Substitutions in a minibinder against a mycobacterial protein kinase

The target is a non-specific serine/threonine protein kinase from Mycobacterium.

Target sequence: MDTVFGRYQLIEVIGEGAMGKVYRARDTKMRREVAVKVLAPELATEPGYRERFRREAYGVAQLNEPHVIPIHEADEIDGQLYLVMPVVDGTDVQALLNRDGHLTPELTVTIVEQVAVALDAAHEQGLVHRDVKPSNLLITDDEFVYLIDFGIARGEAARN

Starting binder sequence: MEETIEVKNFYIERTPDGSYVLTVDADDDVVYRLSKFVKGAEIEQDEKDGKTYFTLKFKPADDE

Structure prediction before any mutation:
Amino acid sequence: MDTVFGRYQLIEVIGEGAMGKVYRARDTKMRREVAVKVLAPELATEPGYRERFRREAYGVAQLNEPHVIPIHEADEIDGQLYLVMPVVDGTDVQALLNRDGHLTPELTVTIVEQVAVALDAAHEQGLVHRDVKPSNLLITDDEFVYLIDFGIARGEAARN
Amino acid sequence: MEETIEVKNFYIERTPDGSYVLTVDADDDVVYRLSKFVKGAEIEQDEKDGKTYFTLKFKPADDE
Repeated sequence: MDTVFGRYQLIEVIGEGAMGKVYRARDTKMRREVAVKVLAPELATEPGYRERFRREAYGVAQLNEPHVIPIHEADEIDGQLYLVMPVVDGTDVQALLNRDGHLTPELTVTIVEQVAVALDAAHEQGLVHRDVKPSNLLITDDEFVYLIDFGIARGEAARN
Repeated sequence: MEETIEVKNFYIERTPDGSYVLTVDADDDVVYRLSKFVKGAEIEQDEKDGKTYFTLKFKPADDE
């Protein structure tokens, strides 16, 4: 499968949910592997959603915070909003919980401390992340944590 | 030491006053252990839909 999406060659789905799909893809211009999150088309039809999407993506891009996954690009192709970000060699914390059934208290604190740093950085840019949960987090083998999903959903707007 | 010491789920939020609220699905013994890593945490117990949650409210560590 070589679905073309702008300059990106979508290789395989690596994540899927109500908000859209995340693909492992090749950036044919930069000749590197990236992750491309293509949002569900229904979201782009909601009033004000495109503006919020761009504002939040630009806000995240300005964070320069190691514990927040960087955004290479946020744009729209054929009515589909998308985000481009690096492929991170890490595991979804919700997936760890599903696999192991639990986390140790020590690992939980290690994760929470890093999320707190990410939330402080987001707050300084006027970004509010409602209730961060394990599905919003990636963790590497070295226990480095990334916040990967800023809620561009209505819940984020309702909290502000 | 038993392998029953576990955190089954968690949520974290930064409050407007600069505190953090950590909500955990864990037994109270585990929550007490968590509180030792989070200096000065205020701990509350809530029940929702027959499930017990613990909430720890705390300020960031001074390693900031």

All structures and binding outcomes here are computed predictions, not laboratory measurements.

1. Problem: The starting binder is the first parent sequence. Its Ile5 grazes target Leu103 and Pro105, while Val7 meets Thr108 and hydrogen-bonds to Leu103 through the backbone. Binder Glu13 lies near the like-charged target Asp131, and Leu22 touches target Val112. What does I5V/V7A/E13Q/L22V do? Solution: Predicted affinity falls, and the variant has no reliable docked position. Shortening several hydrophobic side chains may cost more than relieving the charge repulsion gains.

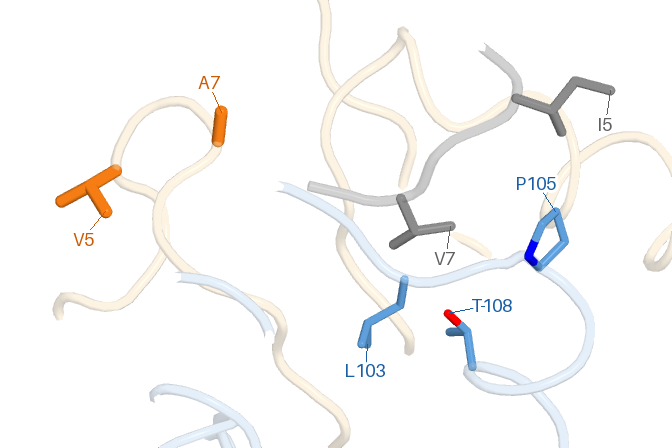
V7A and I5V, overlaid on the parent's pose near target Leu103, Pro105 and Thr108, with old side chains gray, new ones orange and target residues blue. In every panel, a dashed line is a polar contact in that particular model; the text follows the consensus of the predictions, so the two can differ.

2. Problem: Binder Glu6 touches target His102, and Tyr11 touches target Lys133. Binder Arg14 and Tyr20 form polar bonds around target Ala116, Asp120 and His123. How does E6I/Y11T/R14L/Y20L fare? Solution: It underperforms in silico, and its placement is uncertain. Leucine side chains cannot supply salt bridges or hydrogen bonds, so target Asp120 probably loses its partners.

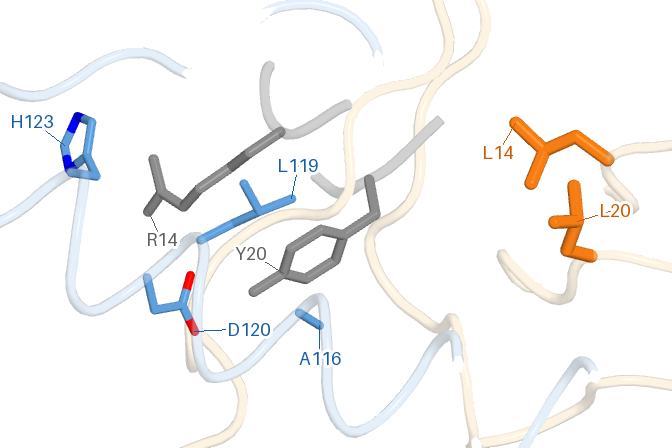
R14L and Y20L, overlaid on the parent's pose near target Ala116, Asp120 and His123.

3. Problem: Binder Tyr11 lies against target Lys133, and Pro16 has no lasting contact. On the binder's helix, Val30 meets target Pro105, and Leu34 meets Pro105 and Thr108. What follows from Y11S/P16D/V30A/L34I? Solution: The variant is predicted to bind much more tightly and becomes the parent sequence. Binder Ser11 and Ala30 touch the target only lightly, Ile34 reaches target Pro105 and Val109, and Val7 gains Pro105. Less bulk may let the binder seat better, though no single substitution can be credited.

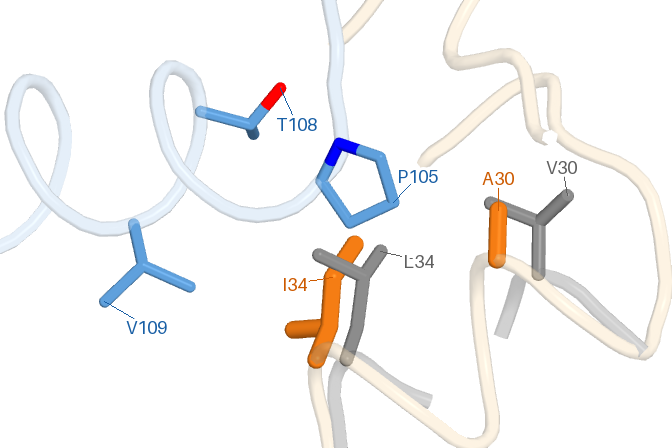
L34I and V30A beside target Pro105, Thr108 and Val109.

4. Problem: Binder Lys8 brushes target Leu97, Gly101 and His102, and Phe58 brushes target Val112. What is the effect of K8Q/F58M? Solution: Predicted affinity drops. Binder Gln8 keeps the same faint contacts, while Met58 has no steady ones. Such small differences explain little, although Phe58 might support the binder's own fold.

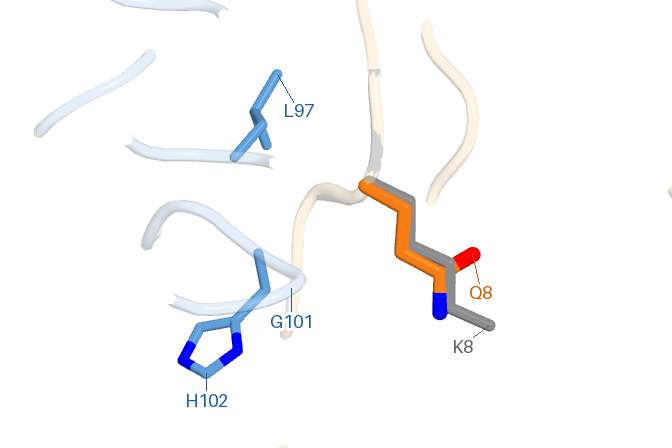
K8Q beside target Leu97, Gly101 and His102.

5. Problem: Binder Phe10 sits among target Val93, Leu103, Ile111, Pro134 and Leu137. Binder Glu13 touches target Arg130, Ile34 touches Pro105 and Val109, and Phe58 grazes Val112. How does F10Y/E13D/I34K/F58W compare? Solution: It is predicted to bind far more weakly, with no dependable pose. A hydroxyl in the hydrophobic pocket and a charge against target Val109 are both plausible costs, since neither has an obvious polar partner.

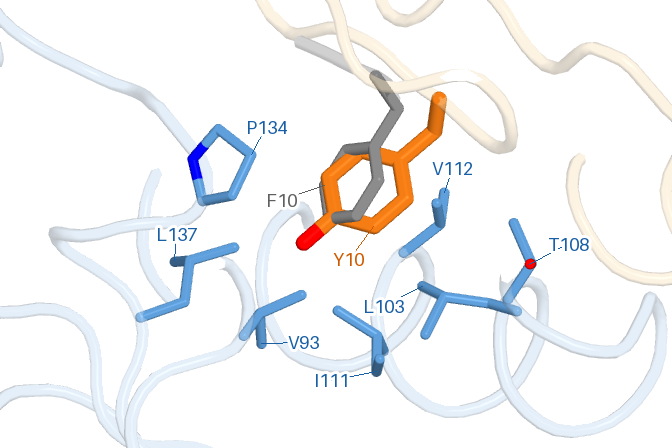
F10Y among target Val93, Leu103, Ile111, Pro134 and Leu137.

6. Problem: Binder Ile5 contacts target Pro105, Ser11 skims Asp131 through Lys133, and Glu13 meets Arg130. Binder Tyr20 rests on target Ala116 and hydrogen-bonds to Asp120. What does I5V/S11D/E13K/Y20W do? Solution: The variant underperforms in silico. Binder Asp11 gains a salt bridge to target Lys133, and Lys13 touches Asp131. Binder Trp20 spreads onto target Leu119 without the Asp120 hydrogen bond, while Arg14 loses Leu119. The larger ring may crowd the arginine, offsetting the new salt bridge.

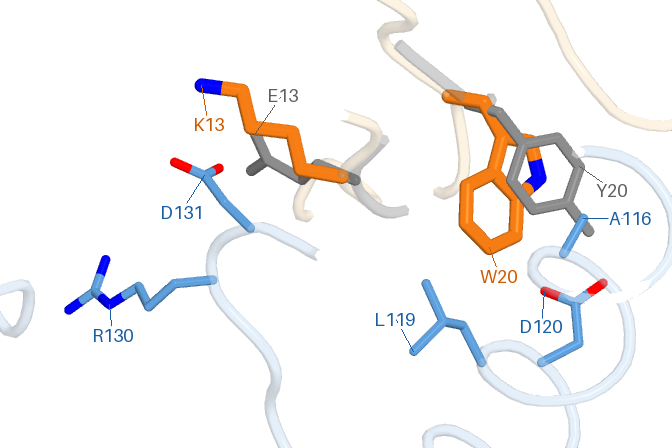
Y20W and E13K near target Leu119, Asp120, Arg130 and Asp131.

7. Problem: Binder Met1 makes no steady contact, and Glu13 lies against target Arg130. What comes of M1S/E13R? Solution: Predicted affinity rises, and both substitutions enter the parent sequence. Binder Arg13 now touches target Asp131, Ser1 stays free, and Val7 loses target Pro105. A positive charge beside the aspartate is the likelier contributor, although lysine there did not rescue trial 6.

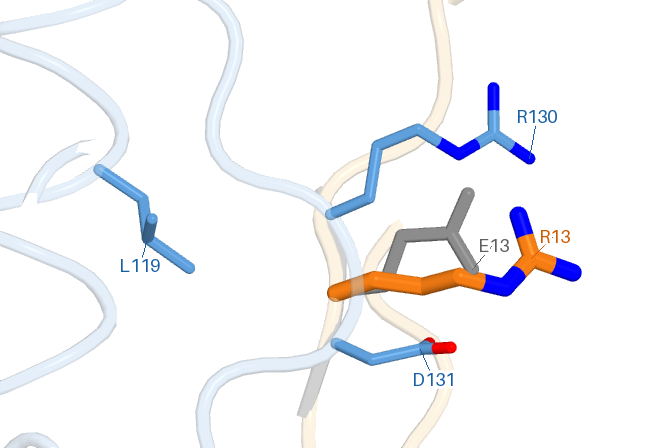
E13R beside target Arg130 and Asp131.

8. Problem: Binder Ile12 contacts target Val115 and pairs with the Val132 backbone. Binder Arg14 forms a salt bridge with target Asp120, Arg33 forms another with Glu106, and Phe37 covers Val109. How does I12W/R14Q/R33F/F37K fare? Solution: Predicted affinity falls steeply. Binder Trp12 and Phe33 add packing, and Lys37 still meets target Val109, but Gln14 retains only target His123. Both salt bridges vanish, and the extra hydrophobic contact apparently cannot compensate.

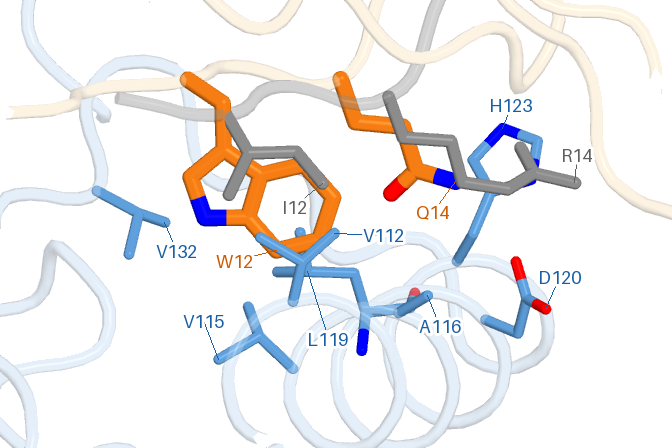
I12W and R14Q near target Val115, Asp120, His123 and Val132.

9. Problem: Binder Glu6 touches target His102, and Val7 fits against Leu103 and Thr108. Binder Tyr20 hydrogen-bonds to target Asp120, and Ala30 grazes Pro105. What does E6L/V7I/Y20E/A30G do? Solution: Much weaker binding is predicted, and the model cannot place the binder with confidence. Binder Glu20 would bring a negative charge toward target Asp120, and Gly30 could loosen the binder's helix.

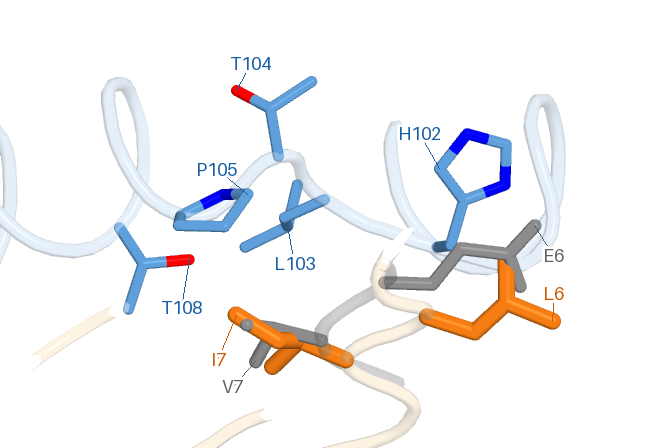
V7I and E6L beside target His102, Leu103 and Thr108.

10. Problem: Binder Glu6 rests on target His102. Binder Arg14 lies along target Leu119, with a salt bridge to Asp120 and a hydrogen bond to His123. What is the effect of E6N/R14A? Solution: The variant is predicted to bind more weakly. Binder Asn6 still meets target His102, but Ala14 has no lasting contact. Losing the arginine's interactions is the probable cause, even though binder Tyr20 picks up target Leu119.

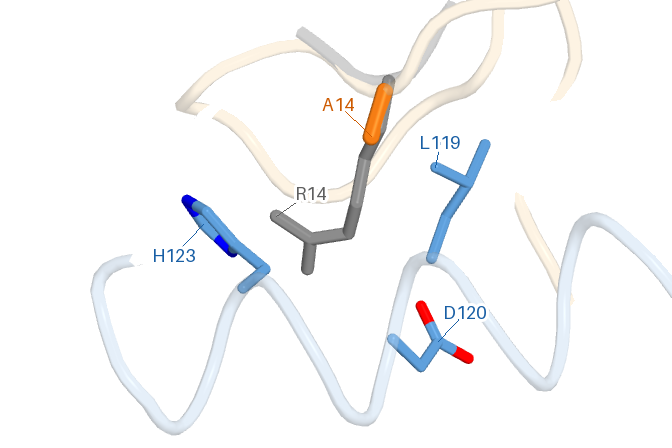
R14A near target Leu119, Asp120 and His123.

11. Problem: Binder Phe10 fills the hydrophobic pocket around target Leu103, and Tyr20 donates a hydrogen bond to target Asp120. How does F10I/Y20F compare? Solution: Predicted affinity is about unchanged, and the parent sequence stays. Binder Ile10 keeps only target Leu103, while Phe20 gives up the hydrogen bond and lies against target Ala116, Leu119 and Asp120. Binder Ile34 and Phe58 gain packing, which may offset the losses. Neither original residue appears indispensable.

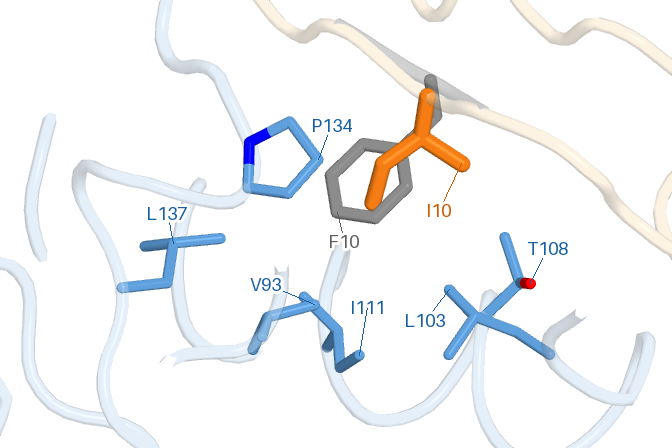
F10I among target Val93, Leu103, Ile111, Pro134 and Leu137.

12. Problem: Binder Phe10 occupies its pocket, and Ala30 skims target Pro105. Binder Arg14 and Arg33 pair with target Asp120 and Glu106, respectively. What follows from F10M/R14D/A30F/R33H? Solution: The variant badly underperforms in silico and finds no convincing pose. Binder Asp14 would turn attraction to target Asp120 into repulsion, and the mostly neutral His33 is a poor partner for glutamate. Binder Phe30 may also crowd target Pro105.

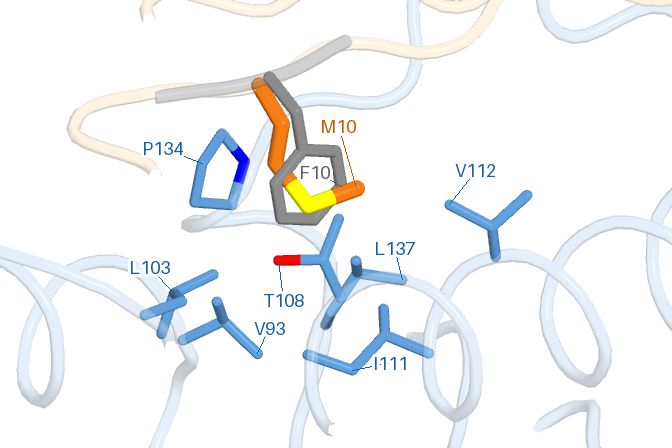
F10M among target Val93, Leu103, Ile111, Pro134 and Leu137.

13. Problem: Binder Ser11 lightly touches target Val132 and Lys133, and Ala30 lightly touches target Pro105. What does S11G/A30V do? Solution: Predicted affinity drops sharply. Binder Gly11 grazes only target Val132, while Val30 regains the starting design's packing on Pro105. The contacts hardly account for so large a fall. Glycine may destabilize the binder's strand, or valine may undo part of the gain from trial 3.

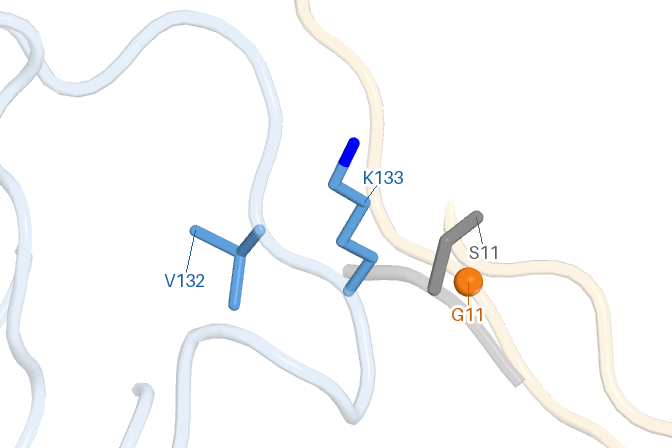
S11G beside target Val132 and Lys133.

14. Problem: Binder Ile12 contacts target Val115 and Val132, and Arg13 contacts Asp131. Binder Tyr32 and Gly40 have no steady contacts. How does I12F/R13E/Y32E/G40D fare? Solution: It performs about equally in silico and is not carried forward. Binder Phe12 keeps the backbone hydrogen bond to target Val132 and lies against Val112, Val115, Ala116 and Leu119. Binder Glu13 returns to target Arg130, while Glu32 and Asp40 stay free. The ring's broader packing may balance the loss of the arginine.

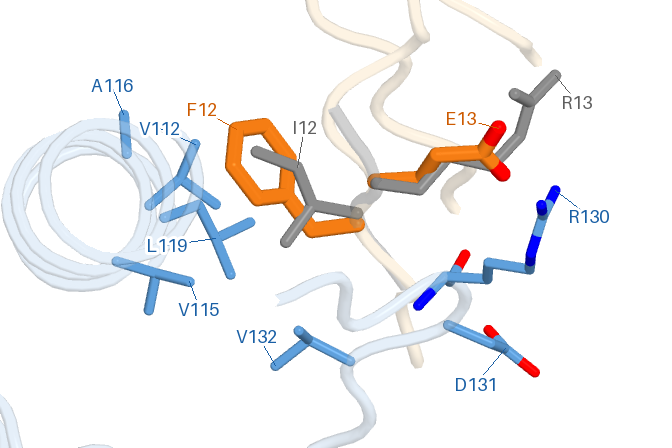
I12F and R13E near target Val115, Leu119, Arg130, Asp131 and Val132.

15. Problem: Binder Glu6 lies against target His102, and Phe58 just reaches target Val112. What comes of E6D/F58H? Solution: Weaker binding is predicted. Binder Asp6 keeps target His102, His58 makes no steady contact, and Ile12 loses its packing on target Val132. As in trial 4, replacing Phe58 may disturb the binder's core, though the shorter acid could also contribute.

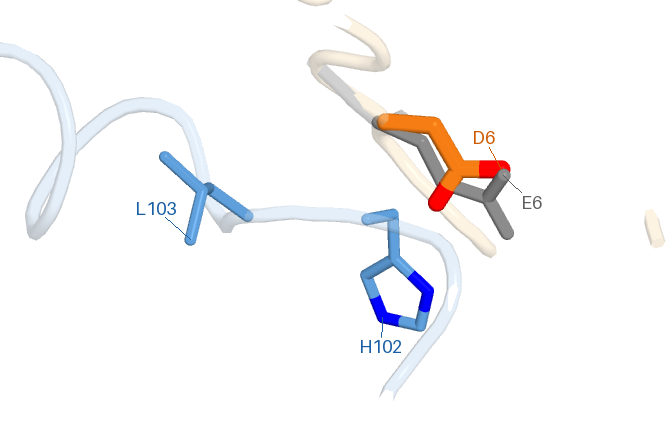
E6D beside target His102 and Leu103.

16. Problem: Binder Val7 nestles against target Leu103 and Thr108, Asn9 brushes Leu97 and Pro134, and Arg14 bonds to Asp120 and His123. What is the effect of V7M/N9V/R14T? Solution: The variant is predicted to bind much more weakly, and its docking is unreliable. Threonine is short and uncharged, so it cannot reproduce the salt bridge. Methionine may also fit poorly in valine's place.

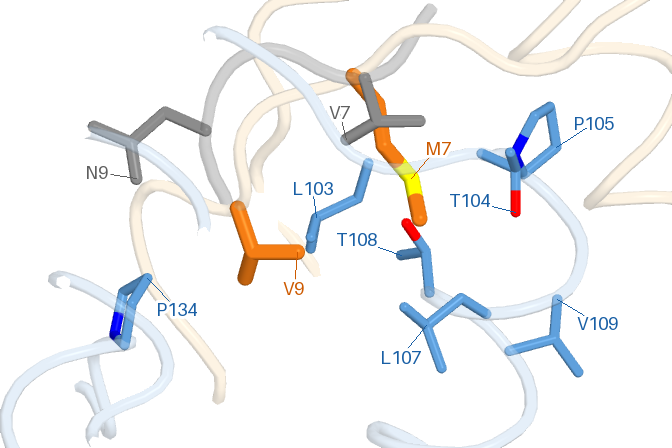
V7M and N9V, overlaid on the parent's pose near target Leu103, Thr108 and Pro134.

17. Problem: Binder Val7 contacts target Leu103 and Thr108, Phe37 covers Val109, and Phe58 grazes Val112. How does V7A/F37G/F58L compare? Solution: It falls far below the parent sequence in silico, with no trustworthy pose. Each substitution removes hydrophobic bulk, probably leaving gaps, and glycine may weaken the binder's helix as well.

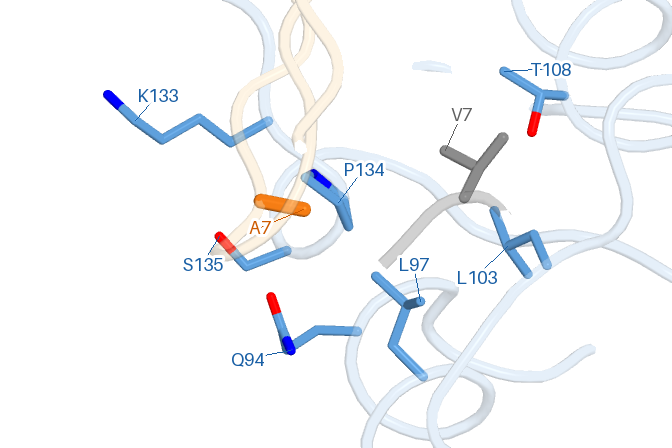
V7A, overlaid on the parent's pose near target Leu103 and Thr108.

18. Problem: Binder Lys8 and Asn9 make faint contacts around target Leu97, and Phe58 skims Val112. Binder Arg14 engages target Leu119, Asp120 and His123. What does K8A/N9L/R14H/F58Y do? Solution: Predicted affinity falls a long way, and no binding position is well supported. Histidine lacks arginine's reach and dependable charge, a likely cost beside target Asp120, though the other substitutions may share the blame.

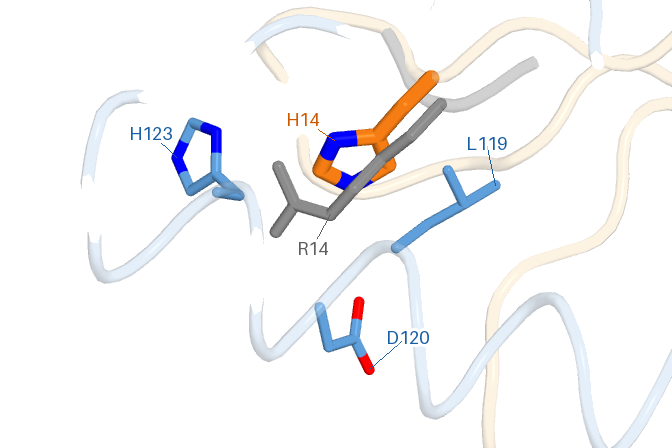
R14H, overlaid on the parent's pose near target Leu119, Asp120 and His123.

19. Problem: Binder Glu6 touches target His102, Lys8 brushes Leu97, Gly101 and His102, and Phe37 rests on Val109. How does E6Q/K8Y/F37Y fare? Solution: The variant outperforms in silico and becomes the parent sequence. Binder Gln6 hydrogen-bonds to target His102, and Tyr8 lies against the same histidine. Binder Tyr37 keeps target Val109 and adds Glu106, while Arg14 gains His129. These additions probably help by extending the interface around its existing anchors, but their separate shares are unknown.

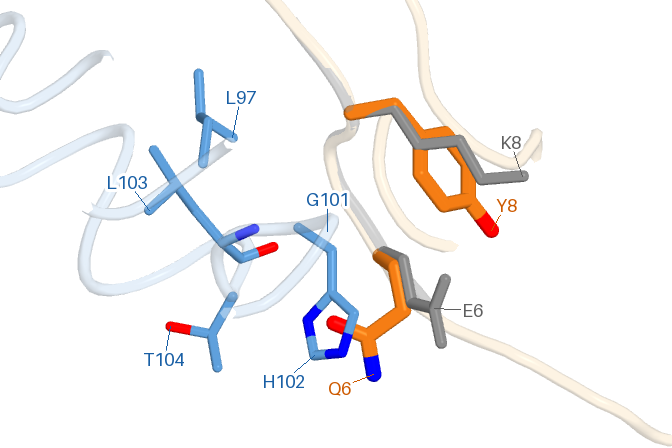
E6Q and K8Y beside target Leu97, Gly101 and His102.

The best design overall comes from trial 19 and carries M1S/E6Q/K8Y/Y11S/E13R/P16D/V30A/L34I/F37Y. It has a confidently modelled interface and is predicted to bind much more tightly than the starting binder.

Final binder sequence: SEETIQVYNFSIRRTDDGSYVLTVDADDDAVYRISKYVKGAEIEQDEKDGKTYFTLKFKPADDE

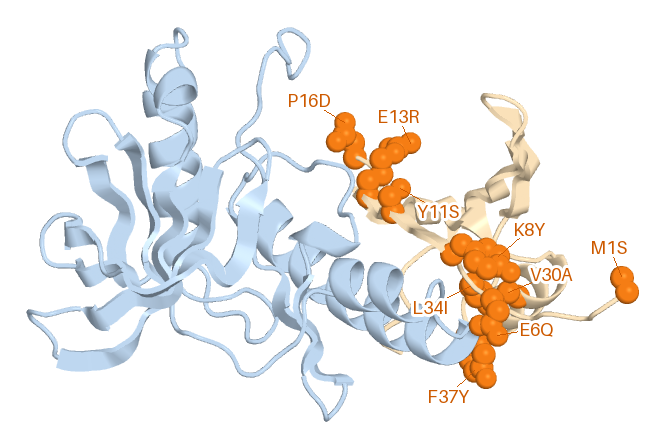
The whole final complex, with the target pale blue, the binder pale orange and side chains that differ from the start as orange spheres.

Against this target, the predictions favor a hydrophobic center held by backbone hydrogen bonds from binder Val7 to target Leu103 and from binder Ile12 to target Val132. Binder position 7 does best as valine, while position 10 accepts phenylalanine or isoleucine and position 12 accepts isoleucine or phenylalanine, in the combinations tried. On the binder's helix, a small Ala30, a branched Ile34 and an aromatic residue at 37 suit the surface around target Pro105 and Val109.

Around that center, the predictions favor binder arginines facing target acids: Arg14 with Asp120, Arg33 with Glu106 and, less strictly, Arg13 with Asp131. They also favor tyrosine or phenylalanine at binder position 20, serine at 11, and Gln6 and Tyr8 beside target His102. The changes to avoid are replacing binder Val7, Arg14 or Phe58, putting glycine into the binder's strand or helix, and pointing acids at target Asp120. All of these accompany weaker predicted binding, though always alongside other substitutions.